# Designing a minibinder against a BrnT family toxin

The target was a BrnT family toxin from the Microgenomates group, possibly a single domain of the protein.

Target sequence: MKFKDLAGFDWNKANKQKNLVKHKVYYKECEEVFFNKPLIFFQDEKHSLKEKRYGVFGQTNNKRLLTIIFTIRNNKVRAISARDQNKKERKQYEQN

Starting design, a 63-residue minibinder: MSVQERFEEFLRELRETFTPEDISDNPRFNKRLNRILSDPDLSKKDRLELVRAIADFFDEVSQ

Predicted structure:
């Protein structure tokens, strides 16, 4: 039974496993990004054909710098991709 | 100005002043946003509502 998962994150086995296997990003690290500072938002224009996607640069509690592509589903954040920031992204993030 | 007042002003500024291009990699917007996020009175729920408000803003302009 789906109880109200209002204001939170939308995880399933597949997207938890994908980010862990491909980028070694644990799903709790993704959540931490949204509760740490600074946060830098950007548009993901190339992937917005059917479902709107958004980007954020942030850091985990242990200062790991991540880039997360996410969408909003049923009033929850659904991480589509989470990976370490590349050189360009880290430069932009450090300026803030 | 209170945390709530700064939050409401920020949301108004989003809808009235900024475009999506103004937000992506924009130092002025990022400074404003992160000043709000630095307030210890901002709850986790408020932070997620801010995330949703920014996402909604991107959607409004894209429609």
């Amino acid at each position: 039974m789906k109880f109200k998962d209002l204001a939170g994150f939308d995880w399933n086995k597949a997207n938890k496993q994908k980010n862990l296997v491909k980028h070694k990003v644990y799903y709790k690290e993704c959540e931490e990004v949204f509760f740490n500072k600074p946060l830098i938002f950007f548009q993901d224009e190339k992937h917005s054909l059917k479902e709107k996607r958004y980007g954020v640069f942030g850091q985990t509690n242990n200062k790991r710098l991540l880039t997360i592509i996410f969408t909003i589903r049923n009033n929850k954040v659904r991480a589509i991709s989470a990976r370490d920031q590349n050189k360009k992204e880290r430069k932009q993030y450090e300026q803030n | 100005m209170s945390v709530q007042e700064r939050f409401e002003e920020f949301l108004r500024e989003l809808r009235e002043t900024f475009t999506p291009e103004d937000i992506s990699d924009n130092p002025r917007f990022n400074k404003r946003l992160n000043r709000i996020l630095s307030d210890p009175d901002l709850s986790k729920k408020d932070r997620l509502e801010l995330v949703r408000a920014i996402a909604d803003f991107f959607d409004e302009v894209s429609q």

The starting site spanned helical F34 and F35, a loop from N36 to L39, and strand residues including I40, F41, F42, Y54 and F70, all on the target. The binder met it mainly with helices 2 and 3.

All structures and binding changes here came from computational prediction, not measurement. Each step mutated the best design so far, called the reference.

## 1. F7I

Think of F7I as a neutral mutation for predicted binding. Neither side chain at this helix 1 position held a steady contact with the target, and F7 stayed.

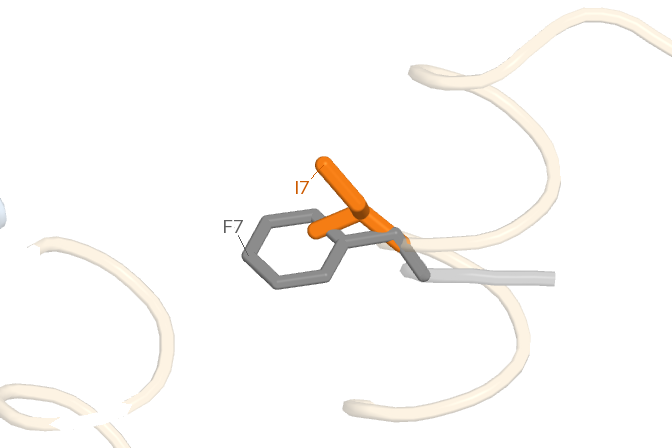
F7I, with no target residue near enough to draw; close-ups show old side chains in gray, new ones in orange and target residues in blue. The close-ups each come from a single predicted structure, whose polar contacts are dashed; the text goes by what most predictions agree on, which may be fewer bonds.

## 2. N26M

Versus the reference, the N26M variant was predicted to be the stronger binder. In helix 2, asparagine had made no lasting contact, whereas methionine lay against target F41, plausibly because a flexible nonpolar chain suits an aromatic ring. Binder N30 also gained a hydrogen bond to that residue's backbone. This became the reference.

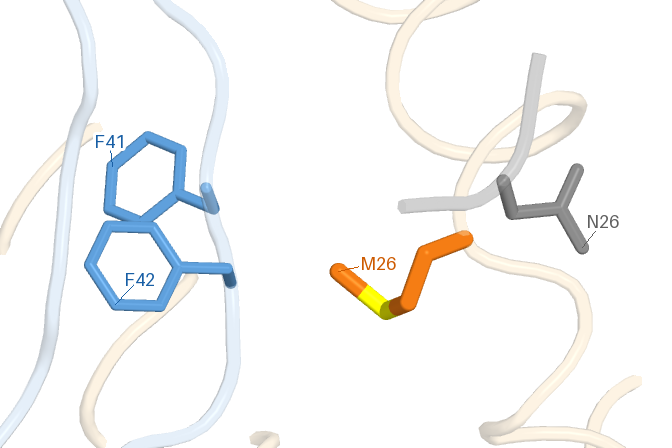
N26M beside target F41 and F42.

## 3. N30W, E49N and R52Q

The variant with N30W, E49N and R52Q lost much of its predicted affinity and was discarded. It could not be placed reliably on the target, so its contacts were unknown. Binder N30 had hydrogen-bonded to target F41's backbone, R52 to target N75 and D5's backbone, and E49 had sat near the like-charged D5. Losing those bonds may have mattered, but no mutation could be singled out.

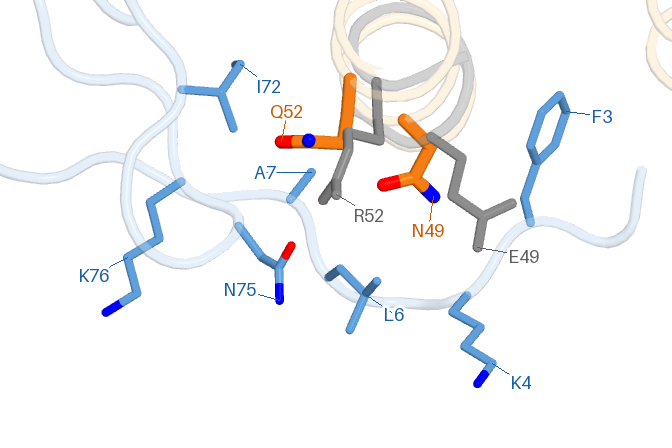
R52Q and E49N near target F3, K4, L6, I72 and N75.

## 4. F29T

Applied to this binder, F29T was predicted to be neutral for binding. The helix 2 phenylalanine had only grazed target F41, so threonine's lack of contact probably cost little. F29 was retained.

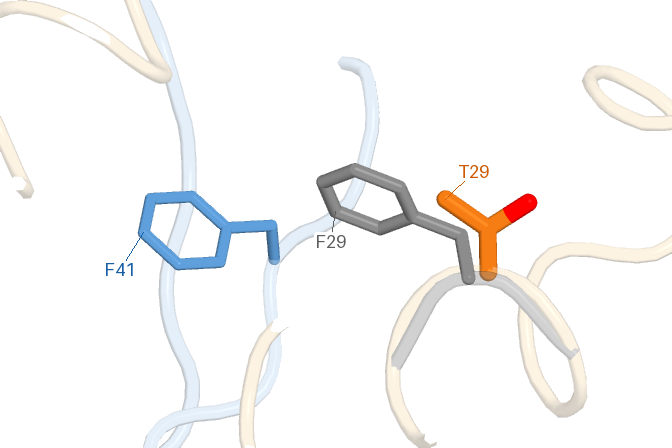
F29T near target F41.

## 5. I54V

The I54V variant looked like a better binder than the reference in the model, and replaced it. Both side chains touched target F41 from helix 3, and binder S38 now reached target K37. The shorter valine may have let the helices settle closer, though the contacts did not establish this.

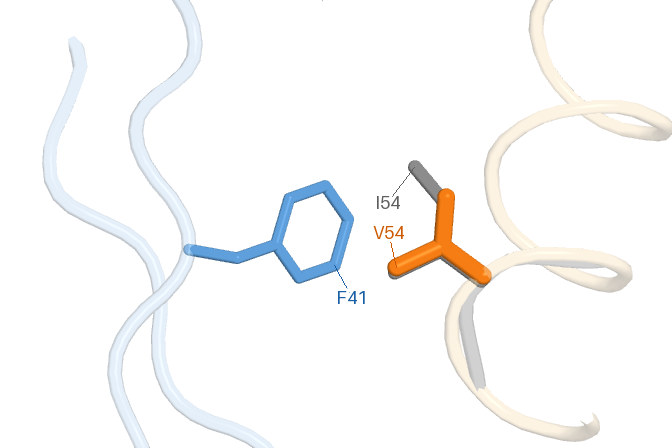
I54V against target F41.

## 6. K44D

Predicted binding deteriorated after K44D, so K44 stayed. Both residues met target F35 from helix 3, but lysine's long hydrocarbon stem and positive tip probably suited the ring better than a short carboxylate. Binder F7 and E8 also lost contact with target F3.

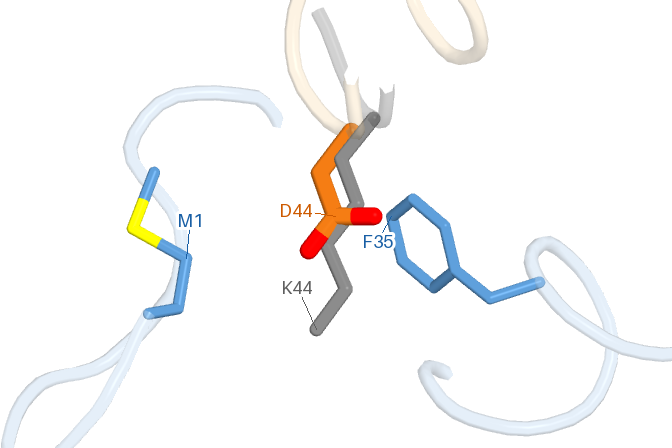
K44D with target M1 and F35.

## 7. S38D, E49I and S62N

Think of S38D, E49I and S62N together as a predicted upgrade to binding. In helix 2, D38 turned a simple contact with target K37 into a salt bridge. In helix 3, I49 removed a negative charge near target D5 and rested on target F3, while N62 hydrogen-bonded to target Q43 where serine had bonded to target K52. Binder Q4 and E8 also gained hydrogen bonds to target M1's backbone. Credit could not be divided, and all three entered the reference.

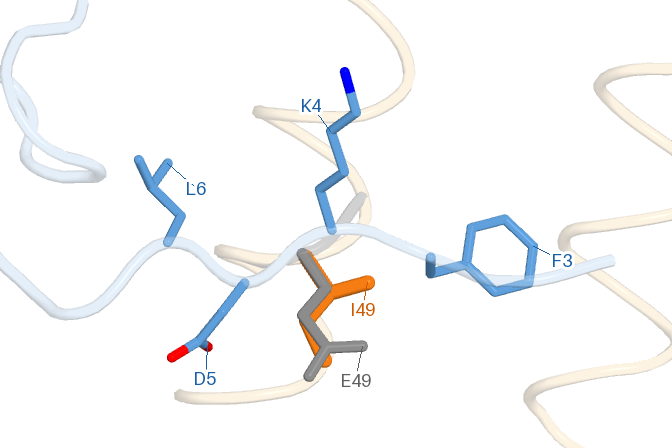
E49I beside target F3, K4, D5 and L6.

## 8. A55T

Versus the reference, the A55T variant was predicted to be the weaker binder, and was dropped. Alanine in helix 3 had fitted against target Y54. Threonine also reached target F70, but the binder's hydrogen bonds to target M1 disappeared. The extra bulk may have nudged the binder out of position.

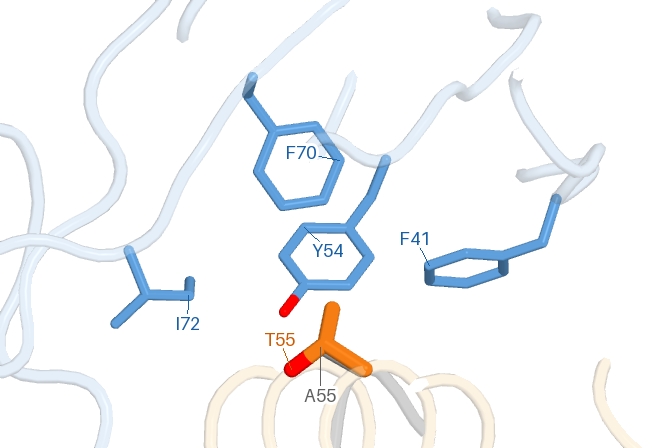
A55T among target F41, Y54, F70 and I72.

## 9. L33V

The L33V variant lost predicted affinity, so L33 stayed. Valine still touched target F41 from helix 2, but binder M26 lost that ring and the bonds to target M1 vanished. Leucine's longer reach probably supported the surrounding packing.

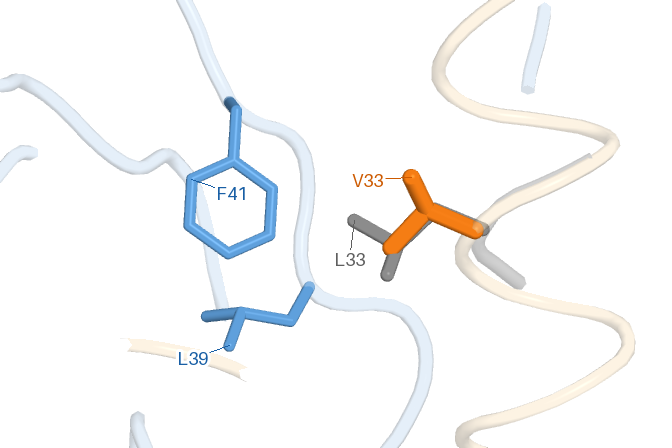
L33V near target L39 and F41.

## 10. E21I

Applied to this binder, E21I was predicted to leave binding about the same, and was not kept. Neither loop residue engaged the target steadily. Binder E8's bond to target M1 and M26's contact with target Q43 lapsed anyway, a warning against overreading such distant changes.

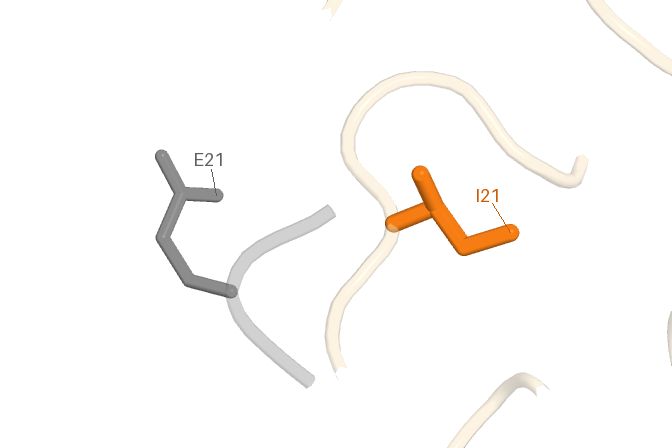
E21I, with the old binder overlaid on the new pose and no target residue close enough to draw.

## 11. E8L, L33W and R52K

The variant with E8L, L33W and R52K looked like a worse binder in the model, and was set aside. L8 kept target F3 but could not replace glutamate's hydrogen bond to target M1. Binder K52 still touched target L6 and I72 but lacked arginine's bonds to target D5 and N75. W33 added packing and a backbone hydrogen bond at target L39. The losses may have outweighed that gain.

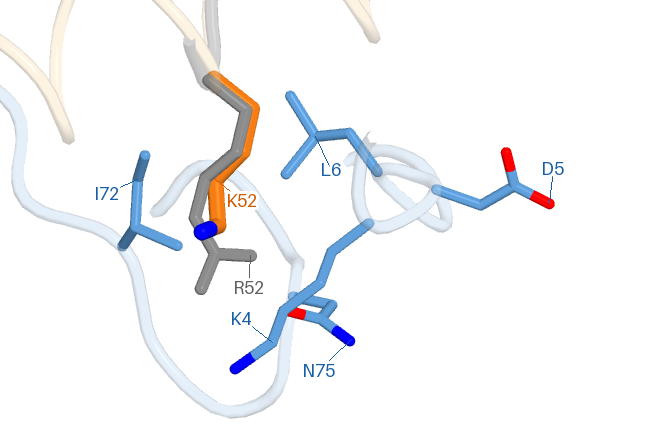
R52K among target K4, D5, L6, I72 and N75.

## 12. L33S

Predicted binding deteriorated after L33S, and leucine again stayed. Serine scarcely reached target F41, and binder D38's salt bridge was lost. As with valine, a shorter side chain seemed to cover this aromatic surface less well.

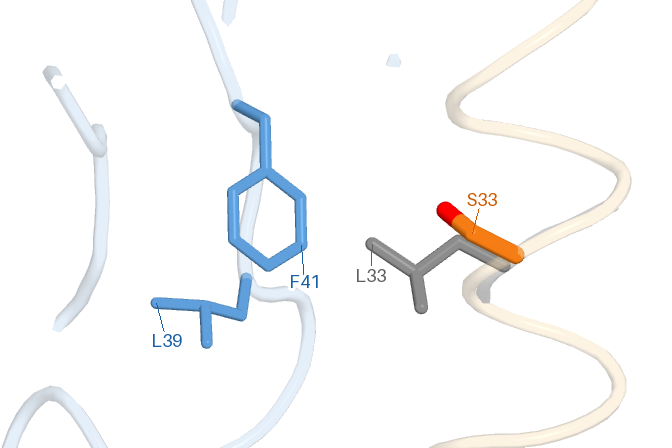
L33S near target L39 and F41.

## 13. R15M, N30L and V54I

Think of R15M, N30L and V54I as a large predicted downgrade to binding. M15 lost arginine's faint contact with target M1. L30 gave up asparagine's packing on target I40 and its bond to target F41's backbone, which leucine's side chain cannot make. I54 still touched that ring but reversed step 5. The lost bond was a plausible but unisolated cause, and the reference stood.

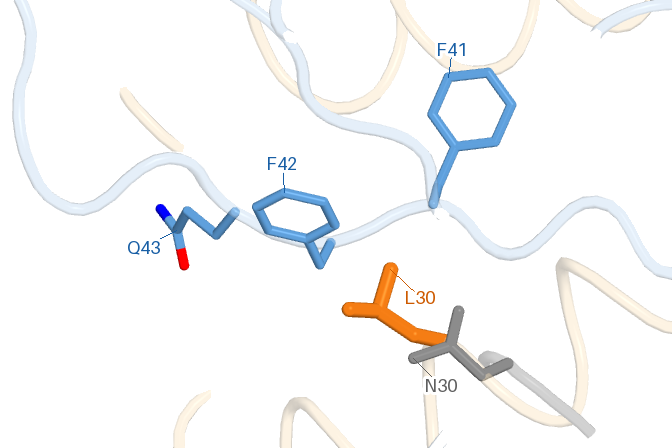
N30L near target F41, F42 and Q43, with the old binder overlaid on the new pose.

## 14. E8K, N34D and A55Q

Versus the reference, the variant with E8K, N34D and A55Q was predicted to bind far more weakly, and was discarded. K8 kept target F3 but lost target M1. In helix 2, N34 had touched target P38 and hydrogen-bonded to target L39's backbone; aspartate, lacking the amide donor, did neither. Q55 extended beyond target Y54 to T71 and I72, perhaps crowding the interface. Any of these could have contributed.

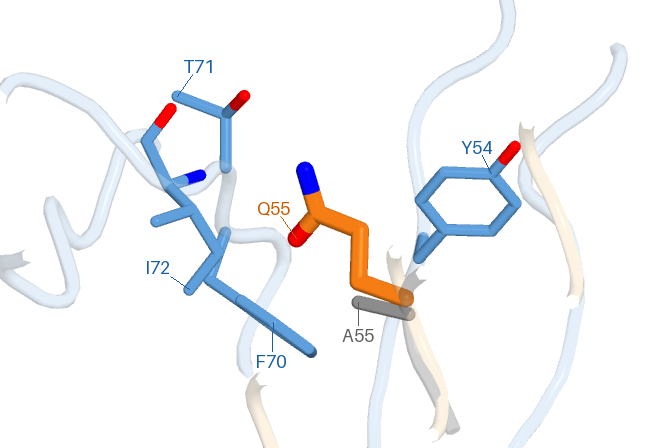
A55Q among target Y54, F70, T71 and I72.

## 15. R52G

The R52G variant lost predicted affinity, so R52 stayed. Arginine had lain along target K4, L6 and I72 and hydrogen-bonded to target N75 and D5's backbone, while glycine barely brushed the area. Removing the repulsion with target K4, which now formed a salt bridge with binder D59, apparently did not compensate. Glycine may also have loosened helix 3.

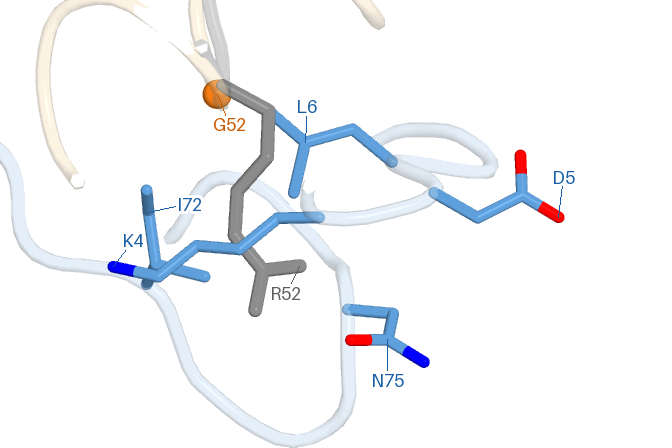
R52G near target K4, D5, L6, I72 and N75.

## 16. P20K, K44Y and V51F

Applied together, P20K, K44Y and V51F were predicted to be highly detrimental to binding, and were dropped. K20 lost proline's marginal contact with target Q43, and Y44 still met target F35. V51 had nestled among target L6, F34, F41 and F70; phenylalanine traded L6 and F70 for F35 and L39. It may have overfilled the pocket, though it was never tested alone.

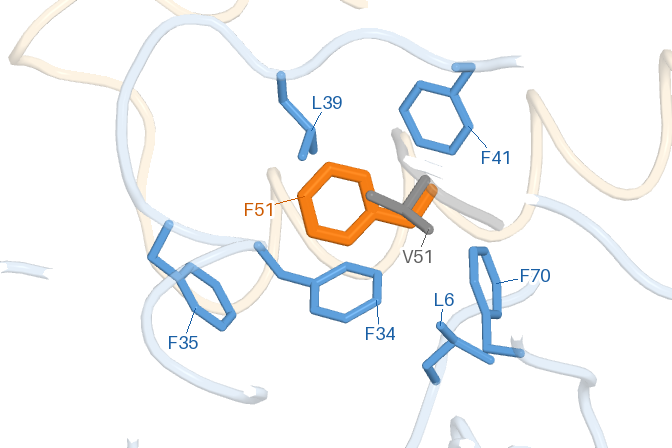
V51F among target L6, F34, F35, L39, F41 and F70.

## 17. N30V, R47K and F58Y

The variant with N30V, R47K and F58Y looked like a far worse binder in the model, and was not kept. V30 touched target I40 and N96 but lost the bond to target F41's backbone. K47 kept target F35 but lost arginine's bonds to the backbone of target F34 and N36. Y58 added its own bond to target F41's backbone and reached target Q43, apparently without offsetting the losses.

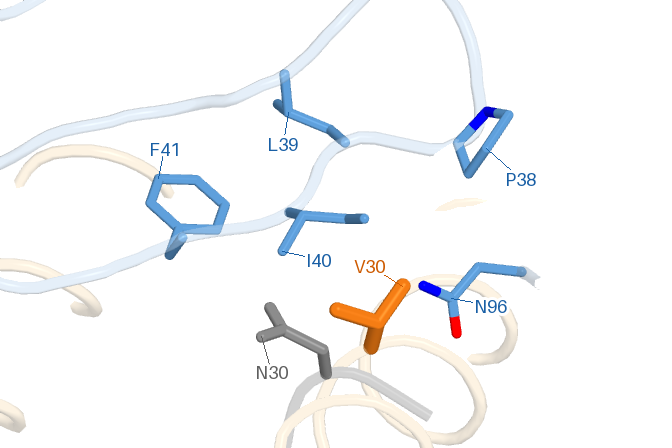
N30V near target P38, L39, I40, F41 and N96.

## What this target wants from a binder

The best design came from step 7 and carried N26M, S38D, E49I, I54V and S62N. It was predicted to bind far better than the start, with a confidently modelled interface.

Final design: MSVQERFEEFLRELRETFTPEDISDMPRFNKRLNRILDDPDLSKKDRLILVRAVADFFDEVNQ

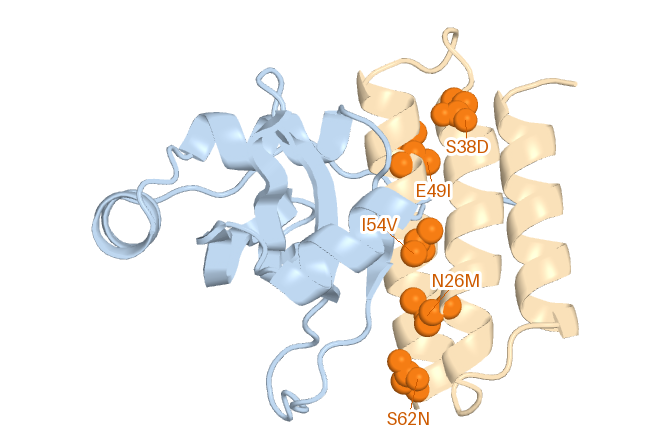
The final complex, target in pale blue and binder in pale orange, with side chains changed from the start as orange spheres.

The predictions favored nonpolar cover for target F41 from binder M26, L33, V54 and F58. Fit seemed to matter more than size: leucine beat shorter residues at 33, while valine beat isoleucine at 54. Compact V51 and A55 appeared to suit the aromatic surface formed by target F34, Y54 and F70.

They also favored hydrogen-bond donors facing the target's backbone: binder N30, N34, R47 and R52. Every variant replacing one fared worse, although only R52 was changed alone. At the edges, binder K44 suited target F35, and D38, I49 and N62 were favored as a set, facing target K37, F3 and Q43 respectively.

The predictions argued against shortening binder L33, enlarging A55 and probably V51, placing aspartate at 44, or trading backbone hydrogen bonds for extra packing. The substitutions tried at binder positions 7, 21 and 29 made little predicted difference.